User: The target is bS18-alanine N-acetyltransferase from a Comamonadaceae bacterium, an enzyme that acetylates the N-terminal alanine of a ribosomal protein. The sequence may be just one domain of it.
Target: MTEELLDSILTIENVAFTHPWSRGNFADALRSGYHAQVLLDGDTVLGYFVAMQILDEVHLLNLTVSPLHQGQGLARTLLGALCDWSRHTAHAQWLWLEVRESNQRARRLYEHYGFAQVGSRKKYYPVHHGERETAILMSMSLWP
The binder is a nanobody, numbered sequentially along the chain.
Starting nanobody: EVQLVESGGGLVQAGGSLRLSCVASGIDVSKAFLAWYRQPPGNERDWVATIFRDRLWYADSVKGRFTVSRDNAKNTLYLQMNSLEPEDTATYYCWDVASNIWGQGTLVTVSS

This is the structural model for those sequences.
């Protein structure tokens, strides 16, 4: 993930989410040395992820597939790349993520991939009209 | 050869207390990533509580009433359940995240 790709990434991010990451959030992730990968078809961004490592834990902070290319297994492809990096480059033991309680599609995807709920954060995510939504904390072992 | 054995379930009246035990072998409870789940009759398993290192999480429905603790000498995880309600009726499972091994479960029935 490079500064040159940020315009394309932000175009996807702003369409894919009600509460998207800002350019500043992506720039801060790059400056902080977080791990980020972009899935490309030629010059076209299909999806991306951003993760950080703390000791033996890798935290998935953002995983996004372009709305134009959903339904093609690209989220699983991105998760595969994250797991491969986490196991073999980061040498981590644990993957962590947080997901909106209402996001059943993502929760089911993560469950089928090997994650399970291990916690929650009440009223963590903003929603419209002043309400907040619970975040579901999920984890999986990288080394069974 | 991770094994988890739950015990301590039974019949209790609403407002009562019960302590569940999960005796582990093949893992060190003091360092393990462990969770309690429950399955109400006719329903899916629901997450209850998790312990990982110095971090603890509780489901909103049990927060303030349930407490997770460990006895490292006995290699045992506990779930202390206070102020029990009929909706706490379920089979309770201990789960080791690393090995993906579940115990057999212990039935808790809370009568009104």
């Amino acid at each position: 993930m490079t500064e040159e790709l940020l315009d394309s990434i932000l175009t996807i991010e702003n369409v894919a989410f009600t509460h998207p990451w800002s350019r500043g959030n992506f720039a801060d992730a790059l400056r902080s040395g977080y791990h980020a990968q972009v899935l490309l078809d030629g010059d076209t961004v299909l999806g991306y992820f951003v993760a950080m490592q703390i000791l033996d834990e890798v935290h998935l902070l953002n995983l996004t597939v372009s709305p134009l290319h959903q339904g093609q297994g690209l989220a699983r492809t991105l998760l595969g790349a994250l797991c491969d990096w986490s196991r073999h480059t980061a040498h981590a033991q644990w993957l962590w993520l947080e997901v909106r309680e209402s996001n059943q599609r993502a929760r089911r995807l993560y469950e089928h991939y090997g994650f399970a709920q291990v916690g929650s954060r009440k009223k963590y995510y903003p929603v419209h009209h002043g309400e907040r939504e619970t975040a579901i904390l999920m984890s999986m072992s990288l080394w069974p | 050869e991770v094994q988890l054995v739950e015990s301590g379930g039974g019949l209790v009246q609403a407002g009562g207390s019960l302590r569940l035990s999960c005796v582990a072998s093949g893992i060190d409870v003091s360092k393990a990533f462990l969770a309690w789940y429950r399955q109400p009759p006719g329903n899916e398993r629901d997450w209850v509580a998790t312990i990982f290192r110095d971090r603890l999480w509780y489901a909103d429905s049990v927060k303030g009433r349930f407490t997770v603790s460990r006895d490292n000498a006995k290699n045992t995880l506990y779930l202390q359940m206070n102020s029990l309600e009929p909706e706490d009726t379920a089979t309770y499972y201990c789960w080791d995240v690393a090995s993906n091994i579940w115990g057999q479960g212990t039935l808790v029935t809370v009568s009104s």
What does the site look like, and how does the nanobody meet it?

Expert: The site is mostly strand. W94, W96, V118 and L137 of the target give it a nonpolar, partly aromatic surface, D56 and E57 form an acidic edge, and K122 adds a positive charge in a loop. On the binder, F33 in CDR1 packs against W94, W96, V118 and S139. In CDR2, F52 lies on W94 and W96, W57 covers W96, G119 and L137, R53 forms salt bridges with D56 and E57, R55 forms one with E57, and T50 hydrogen-bonds to the backbone of V118. In CDR3, W95 meets A116, while V97 and A98 meet W94. Framework residues Y37 and W47 hydrogen-bond to the backbones of Q117 and V118. All of this is modelled, and the effects of the swaps are likewise computed from interface scores, not measured in an experiment.

User: Take R55S first, in CDR2. What does that candidate do?

Expert: Computed binding goes down, so R55 stays. In the parent sequence, R55 pairs with the target's E57. The model finds no reliable placement for S55. Serine is short and uncharged, so the likely reason is that it cannot replace the salt bridge at this acidic edge.

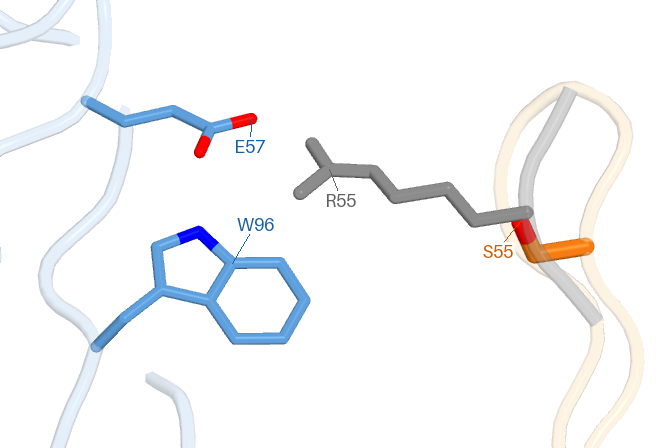
Close-up of R55S near E57 and W96 of the target, with the old side chain gray, the new one orange and the target's residues blue. Here and below, any dashes link polar atoms that lie close in one sampled model; the description keeps to bonds found in a majority of the models.

User: Next comes a candidate with three swaps together: F33L in CDR1, plus T50D and R53H in CDR2.

Expert: The modelled interface deteriorates, and none of the three is kept. Before the change, F33 packs on W94, W96, V118 and S139, T50 bonds to the backbone of V118, and R53 pairs with D56 and E57. None of the replacements has a dependable position in the model. One possible factor is that D50 brings negative charge to a site that already has an acidic edge. With three swaps made at once, though, the loss can't be pinned on any one of them.

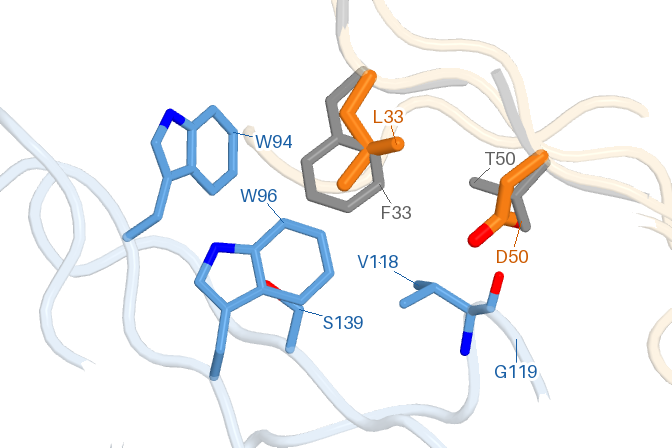
F33L and T50D laid onto the earlier design's pose, with W94, W96, V118, G119 and S139 of the target.

User: What about F33M alone?

Expert: This swap is predicted to strengthen binding, so M33 joins the parent sequence. M33 keeps the neighbors F33 had: W94, W96, V118 and S139. Elsewhere, the binder's D60 gains a salt bridge with K122, while W47 loses its hydrogen bond to the backbone of V118. Methionine is nonpolar and flexible, which probably lets it fit between the two tryptophans and V118 at least as well as the rigid ring does.

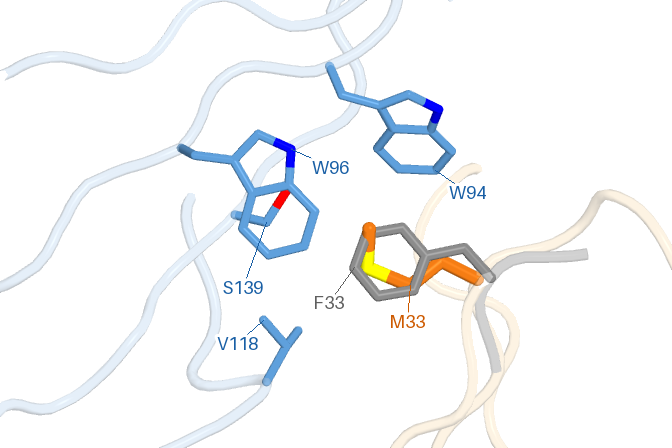
F33M beside W94, W96, V118 and S139 of the target.

User: Now W57F in CDR2 with W95K and A98G in CDR3, all in one candidate.

Expert: Computed binding goes up by a large margin, and all three swaps enter the parent sequence. F57 still packs on G119 and L137 but gives up W96. K95 has only a faint contact with A116, where W95 packed. G98 lightly touches W94, S141 and P144, where A98 packed on W94. V97 moves its packing from W94 to V118, and D60 loses its salt bridge with K122. On paper that is mostly lost contact, so the contacts don't explain the gain. Nor can it be credited to any one swap, since the three arrive together.

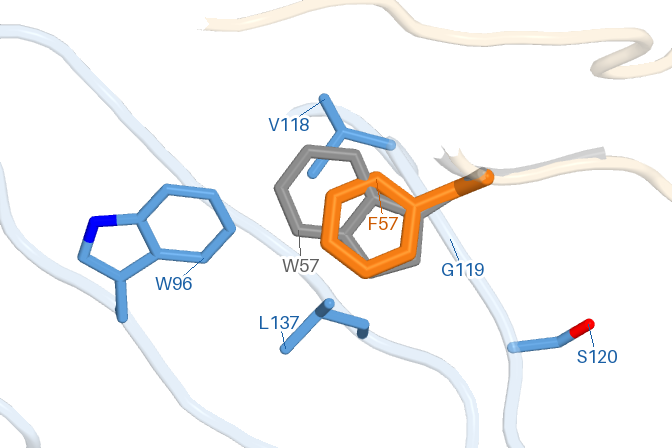
W57F near W96, V118, G119, S120 and L137 of the target.

User: With those in place, how does R53A in CDR2 do?

Expert: It is predicted to weaken binding severely, and R53 stays. R53 forms salt bridges with both D56 and E57, whereas A53 has no lasting contact with the target. The whole pose shifts too, and F57 no longer packs on G119. The simplest inference is that alanine, small and uncharged, leaves the two acidic residues without a partner.

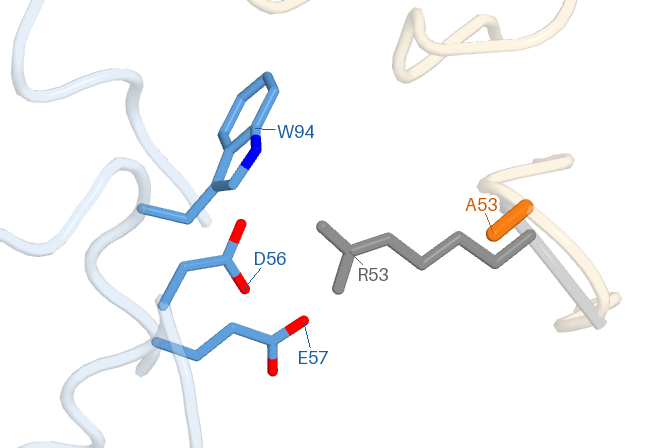
R53A near D56, E57 and W94 of the target.

User: And F52E, also in CDR2?

Expert: The modelled interface deteriorates sharply, so F52 remains. F52 packs on W94 and W96. E52 instead sits close to the target's E57, which carries the same negative charge. Repulsion between the two, along with the loss of an aromatic ring from a tryptophan-rich patch, is a likely cause.

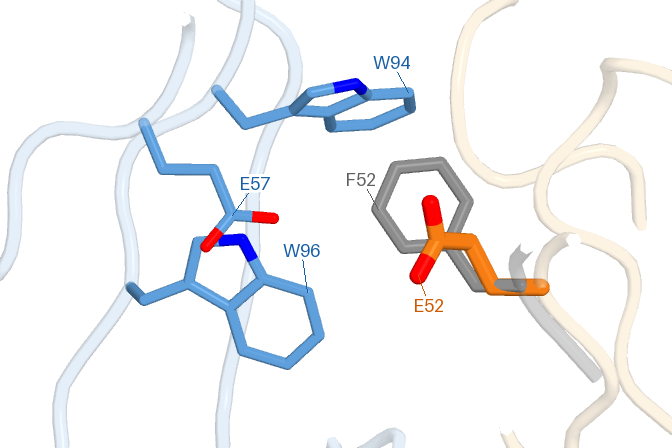
F52E near E57, W94 and W96 of the target.

User: In CDR3, what happens with V97K?

Expert: Computed binding drops steeply, and V97 is retained. In the current parent sequence V97 packs on V118, but the model can't place K97 with any confidence. A charged lysine is probably a poor substitute for a small nonpolar side chain that rests against another valine.

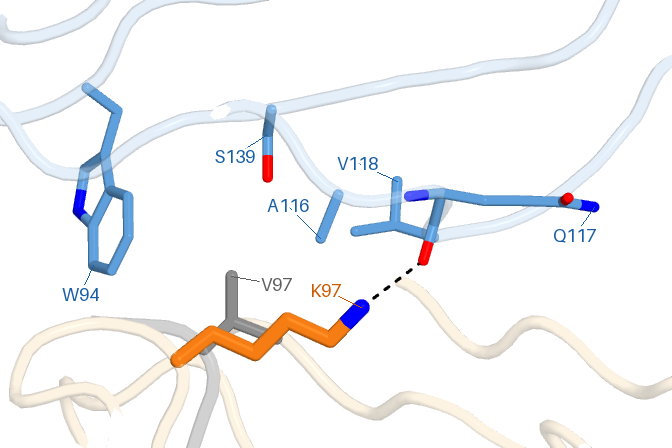
V97K near W94, A116, Q117, V118 and S139 of the target.

User: Here is another triple in CDR2: F52W, R53L and F57R.

Expert: This candidate is predicted to bind far more weakly than the parent sequence, which is left unchanged. The swaps replace F52 on W94 and W96, R53 with its salt bridges to D56 and E57, and F57 on G119 and L137. None of the new side chains settles into a trustworthy position. R53L removes a positive charge from the acidic edge and F57R puts one on a nonpolar patch, and either could hurt. The combination doesn't show how much each swap contributes.

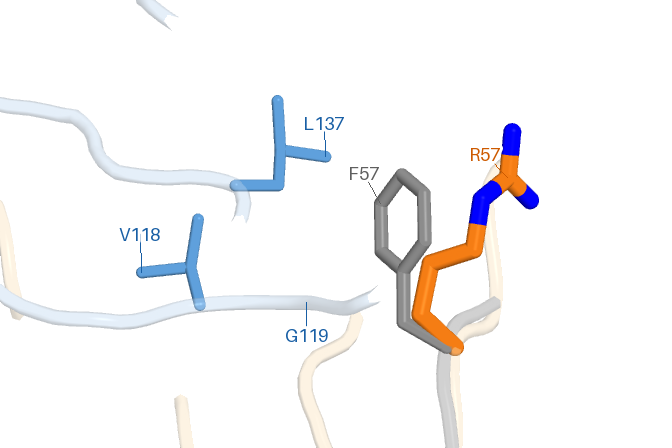
F57R laid onto the earlier design's pose, near V118, G119 and L137 of the target.

User: Back in CDR1, M33L keeps the side chain nonpolar. Is that enough?

Expert: No: the modelled interface gets worse, and M33 stays. L33 still packs on W94, W96 and V118 but loses S139. Leucine is shorter than methionine and branched, so it probably fills this spot less completely.

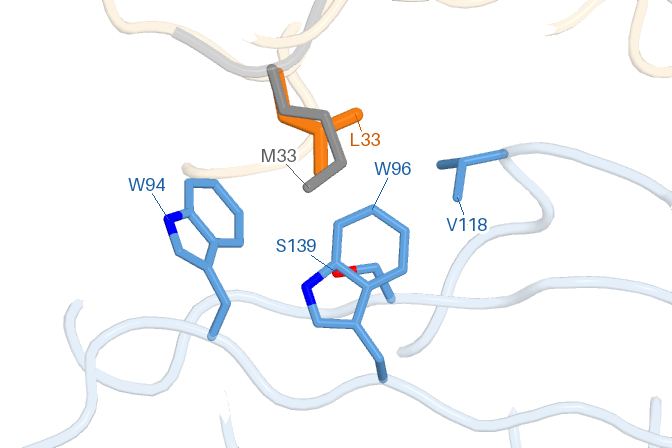
M33L beside W94, W96, V118 and S139 of the target.

User: S99N is in CDR3. What does it change?

Expert: Computed binding rises, and N99 is carried forward. S99 has no lasting contact with the target, while N99 just grazes P144. At the same time, D60 stops packing on K122. Asparagine is larger than serine and still polar, which may help it reach the loop, but so light a touch hardly accounts for the gain.

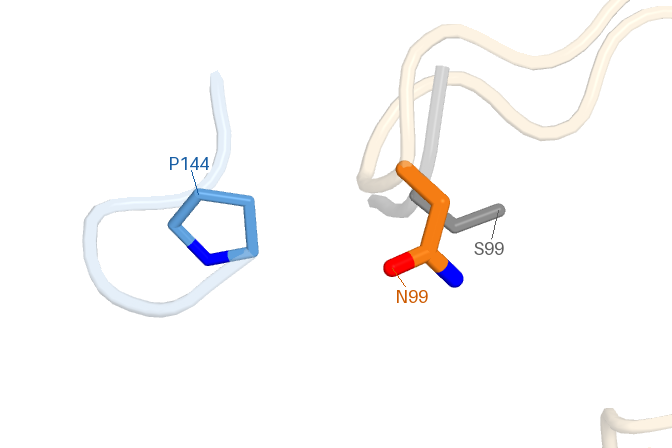
S99N near P144 of the target.

User: With N99 included, how does M33T compare?

Expert: It is predicted to weaken binding greatly, so M33 holds its place. M33 packs on W94, W96, V118 and S139, and T33 has no well-defined position in the model. Threonine is shorter and partly polar, so it likely gives this nonpolar pocket too little to pack against.

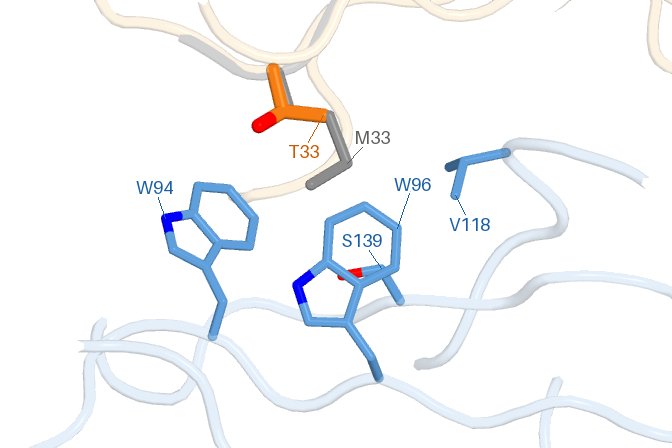
M33T laid onto the earlier design's pose, near W94, W96, V118 and S139 of the target.

User: Methionine is in the parent sequence at 33. What about F52M, putting one in CDR2?

Expert: The modelled interface deteriorates markedly, and F52 is kept. The contacts don't show why. M52 still packs on W94 and W96, and D60 even regains both its packing and its salt bridge with K122. One inference is that this spot, facing two tryptophans, favors an aromatic ring over a flexible chain.

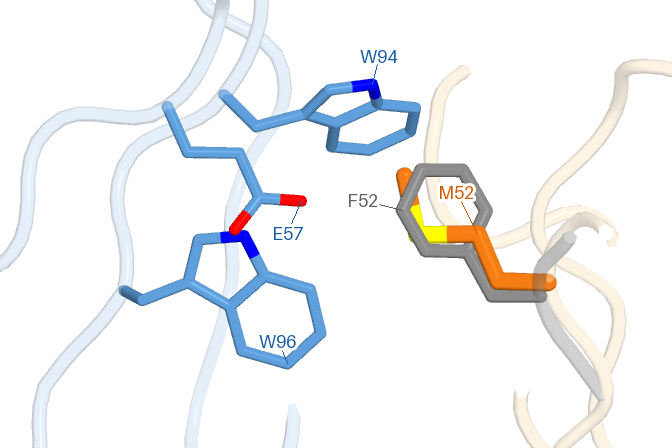
F52M near E57, W94 and W96 of the target.

User: R55I swaps the charge at 55 for a bulky nonpolar side chain. What is the result?

Expert: Computed binding falls, and R55 stays. Its salt bridge with E57 disappears, and I55 makes no lasting contact with the target. Serine at this position also scores worse than arginine. The two swaps differ in size and polarity but both lack a positive charge, which suggests that the charge is what matters here.

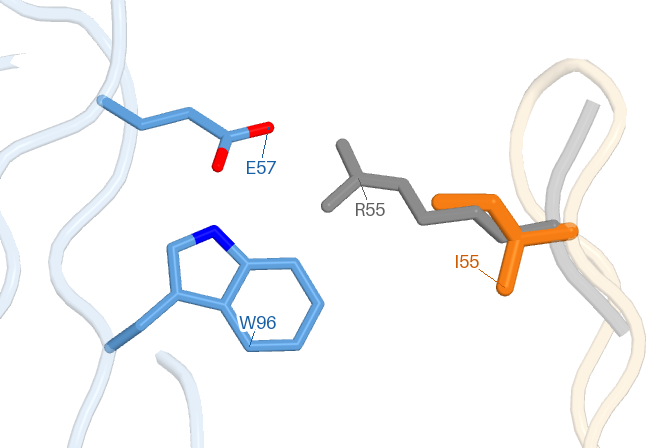
R55I near E57 and W96 of the target.

User: F52Y keeps the ring and adds a hydroxyl. How does it fare?

Expert: Badly: it is predicted to weaken binding by a wide margin, and F52 stays. Y52 gains a hydrogen bond to W94 and still packs on it, but no longer packs on W96. D60 regains its packing on K122, while R53 loses its salt bridge with E57. The added polar group may disturb the neighboring contacts, so a new hydrogen bond doesn't guarantee a better interface.

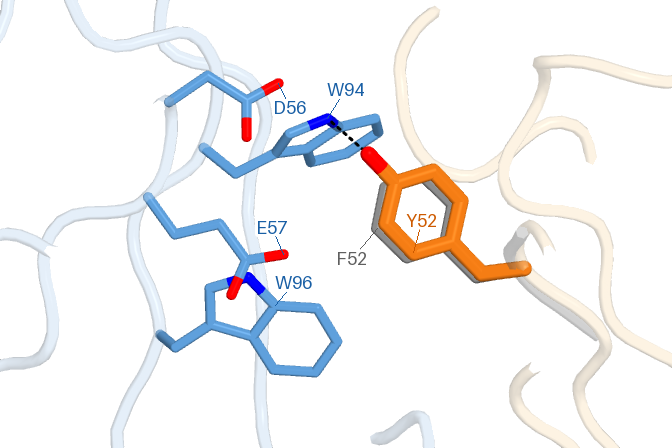
F52Y near D56, E57, W94 and W96 of the target.

User: At the far end of CDR2, what does F57I do?

Expert: The modelled interface worsens, and F57 is retained. F57 packs on G119 and L137, while I57 makes only faint contact with V118, G119 and L137. D60 packs on K122 again, but that doesn't make up the difference. Isoleucine is nonpolar but smaller and has no ring, so it probably covers this patch less well.

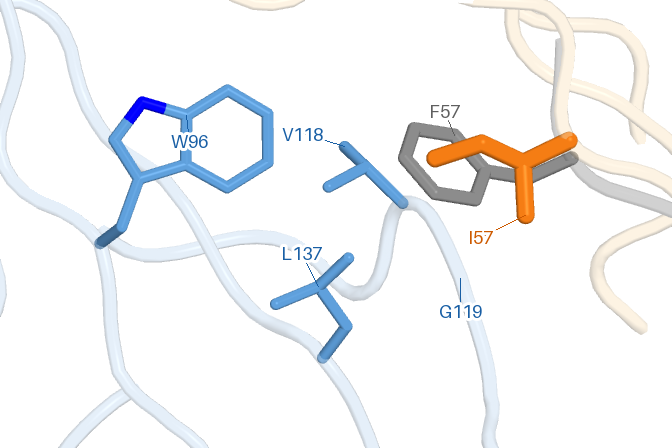
F57I near W96, V118, G119 and L137 of the target.

User: And M33I in CDR1?

Expert: Computed binding falls heavily, and M33 remains. Its packing on W94, W96, V118 and S139 gives way to an I33 that the model can't position reliably. Isoleucine is nonpolar too, so polarity isn't the problem. Its branched, stiffer shape probably suits the spot less than methionine's flexible chain.

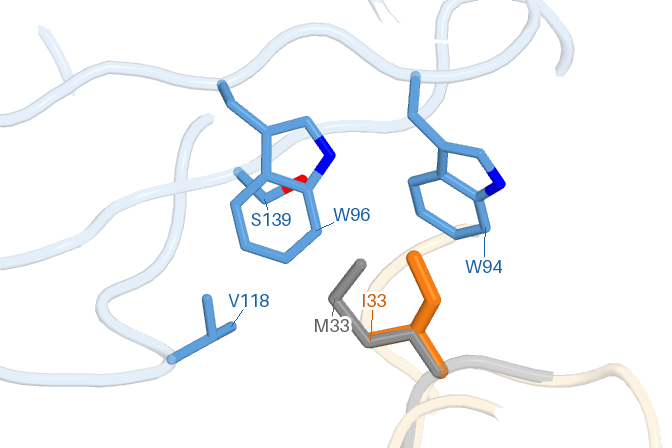
M33I laid onto the earlier design's pose, near W94, W96, V118 and S139 of the target.

User: What about G98S in CDR3?

Expert: It is predicted to weaken binding strongly, so G98 is kept. G98 only brushes W94, S141 and P144, whereas S98 packs on W94, and D60 regains its packing on K122. The contacts look better, so they don't explain the loss. Glycine is the most flexible residue, and the loop may need that freedom, but this is only a guess.

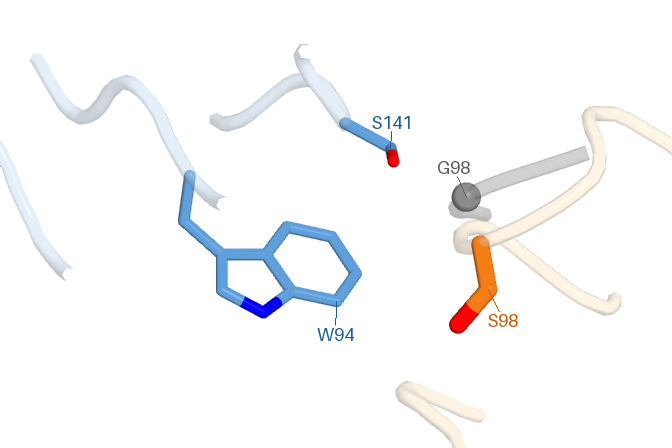
G98S near W94 and S141 of the target.

User: Which sequence comes out best overall?

Expert: The best is the parent sequence as it now stands, with F33M, W57F, W95K, A98G and S99N. It is predicted to bind far better than the starting nanobody, and its modelled interface is confident, though whether it really binds is unknown.
Best design: EVQLVESGGGLVQAGGSLRLSCVASGIDVSKAMLAWYRQPPGNERDWVATIFRDRLFYADSVKGRFTVSRDNAKNTLYLQMNSLEPEDTATYYCKDVGNNIWGQGTLVTVSS

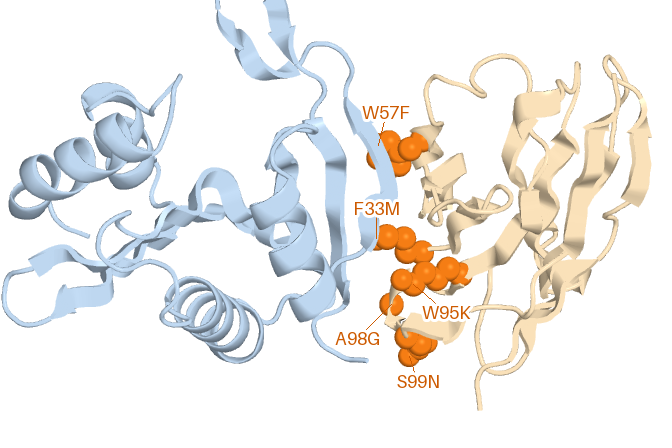
The whole final complex, with the target pale blue, the binder pale orange, and the side chains that differ from the start shown as orange spheres.

User: So what does this target want from a binder?

Expert: The predictions favor a nonpolar center with positive charge at one edge. Over W94, W96 and V118, position 33 does best with methionine: phenylalanine scores lower, as do leucine, isoleucine and threonine. Position 52 calls for phenylalanine on W94 and W96, since glutamate, methionine and tyrosine each cost a great deal, and tryptophan fails in a triple that leaves its own effect unclear.

Facing D56 and E57, arginine is favored at 53 and 55. Losing the charge hurts at both, and far more at 53 when alanine replaces it. At 57, phenylalanine beats isoleucine over G119 and L137, though its advantage over the original tryptophan is unproven because that swap came with two others. At 97, valine suits V118 and lysine does not.

Glycine is preferred to serine at 98 and asparagine to serine at 99, although the contacts explain neither well. K95 is unproven by itself. Y37, W47 and T50 still meet the strand at Q117, V118 and G119; the first two are never varied, and T50 only within a triple.

What to avoid is negative charge near E57, lysine against V118, and the loss of either arginine. It is also unwise to judge a swap by its contacts alone: F52M keeps its packing and G98S gains some, yet both are predicted to be much worse.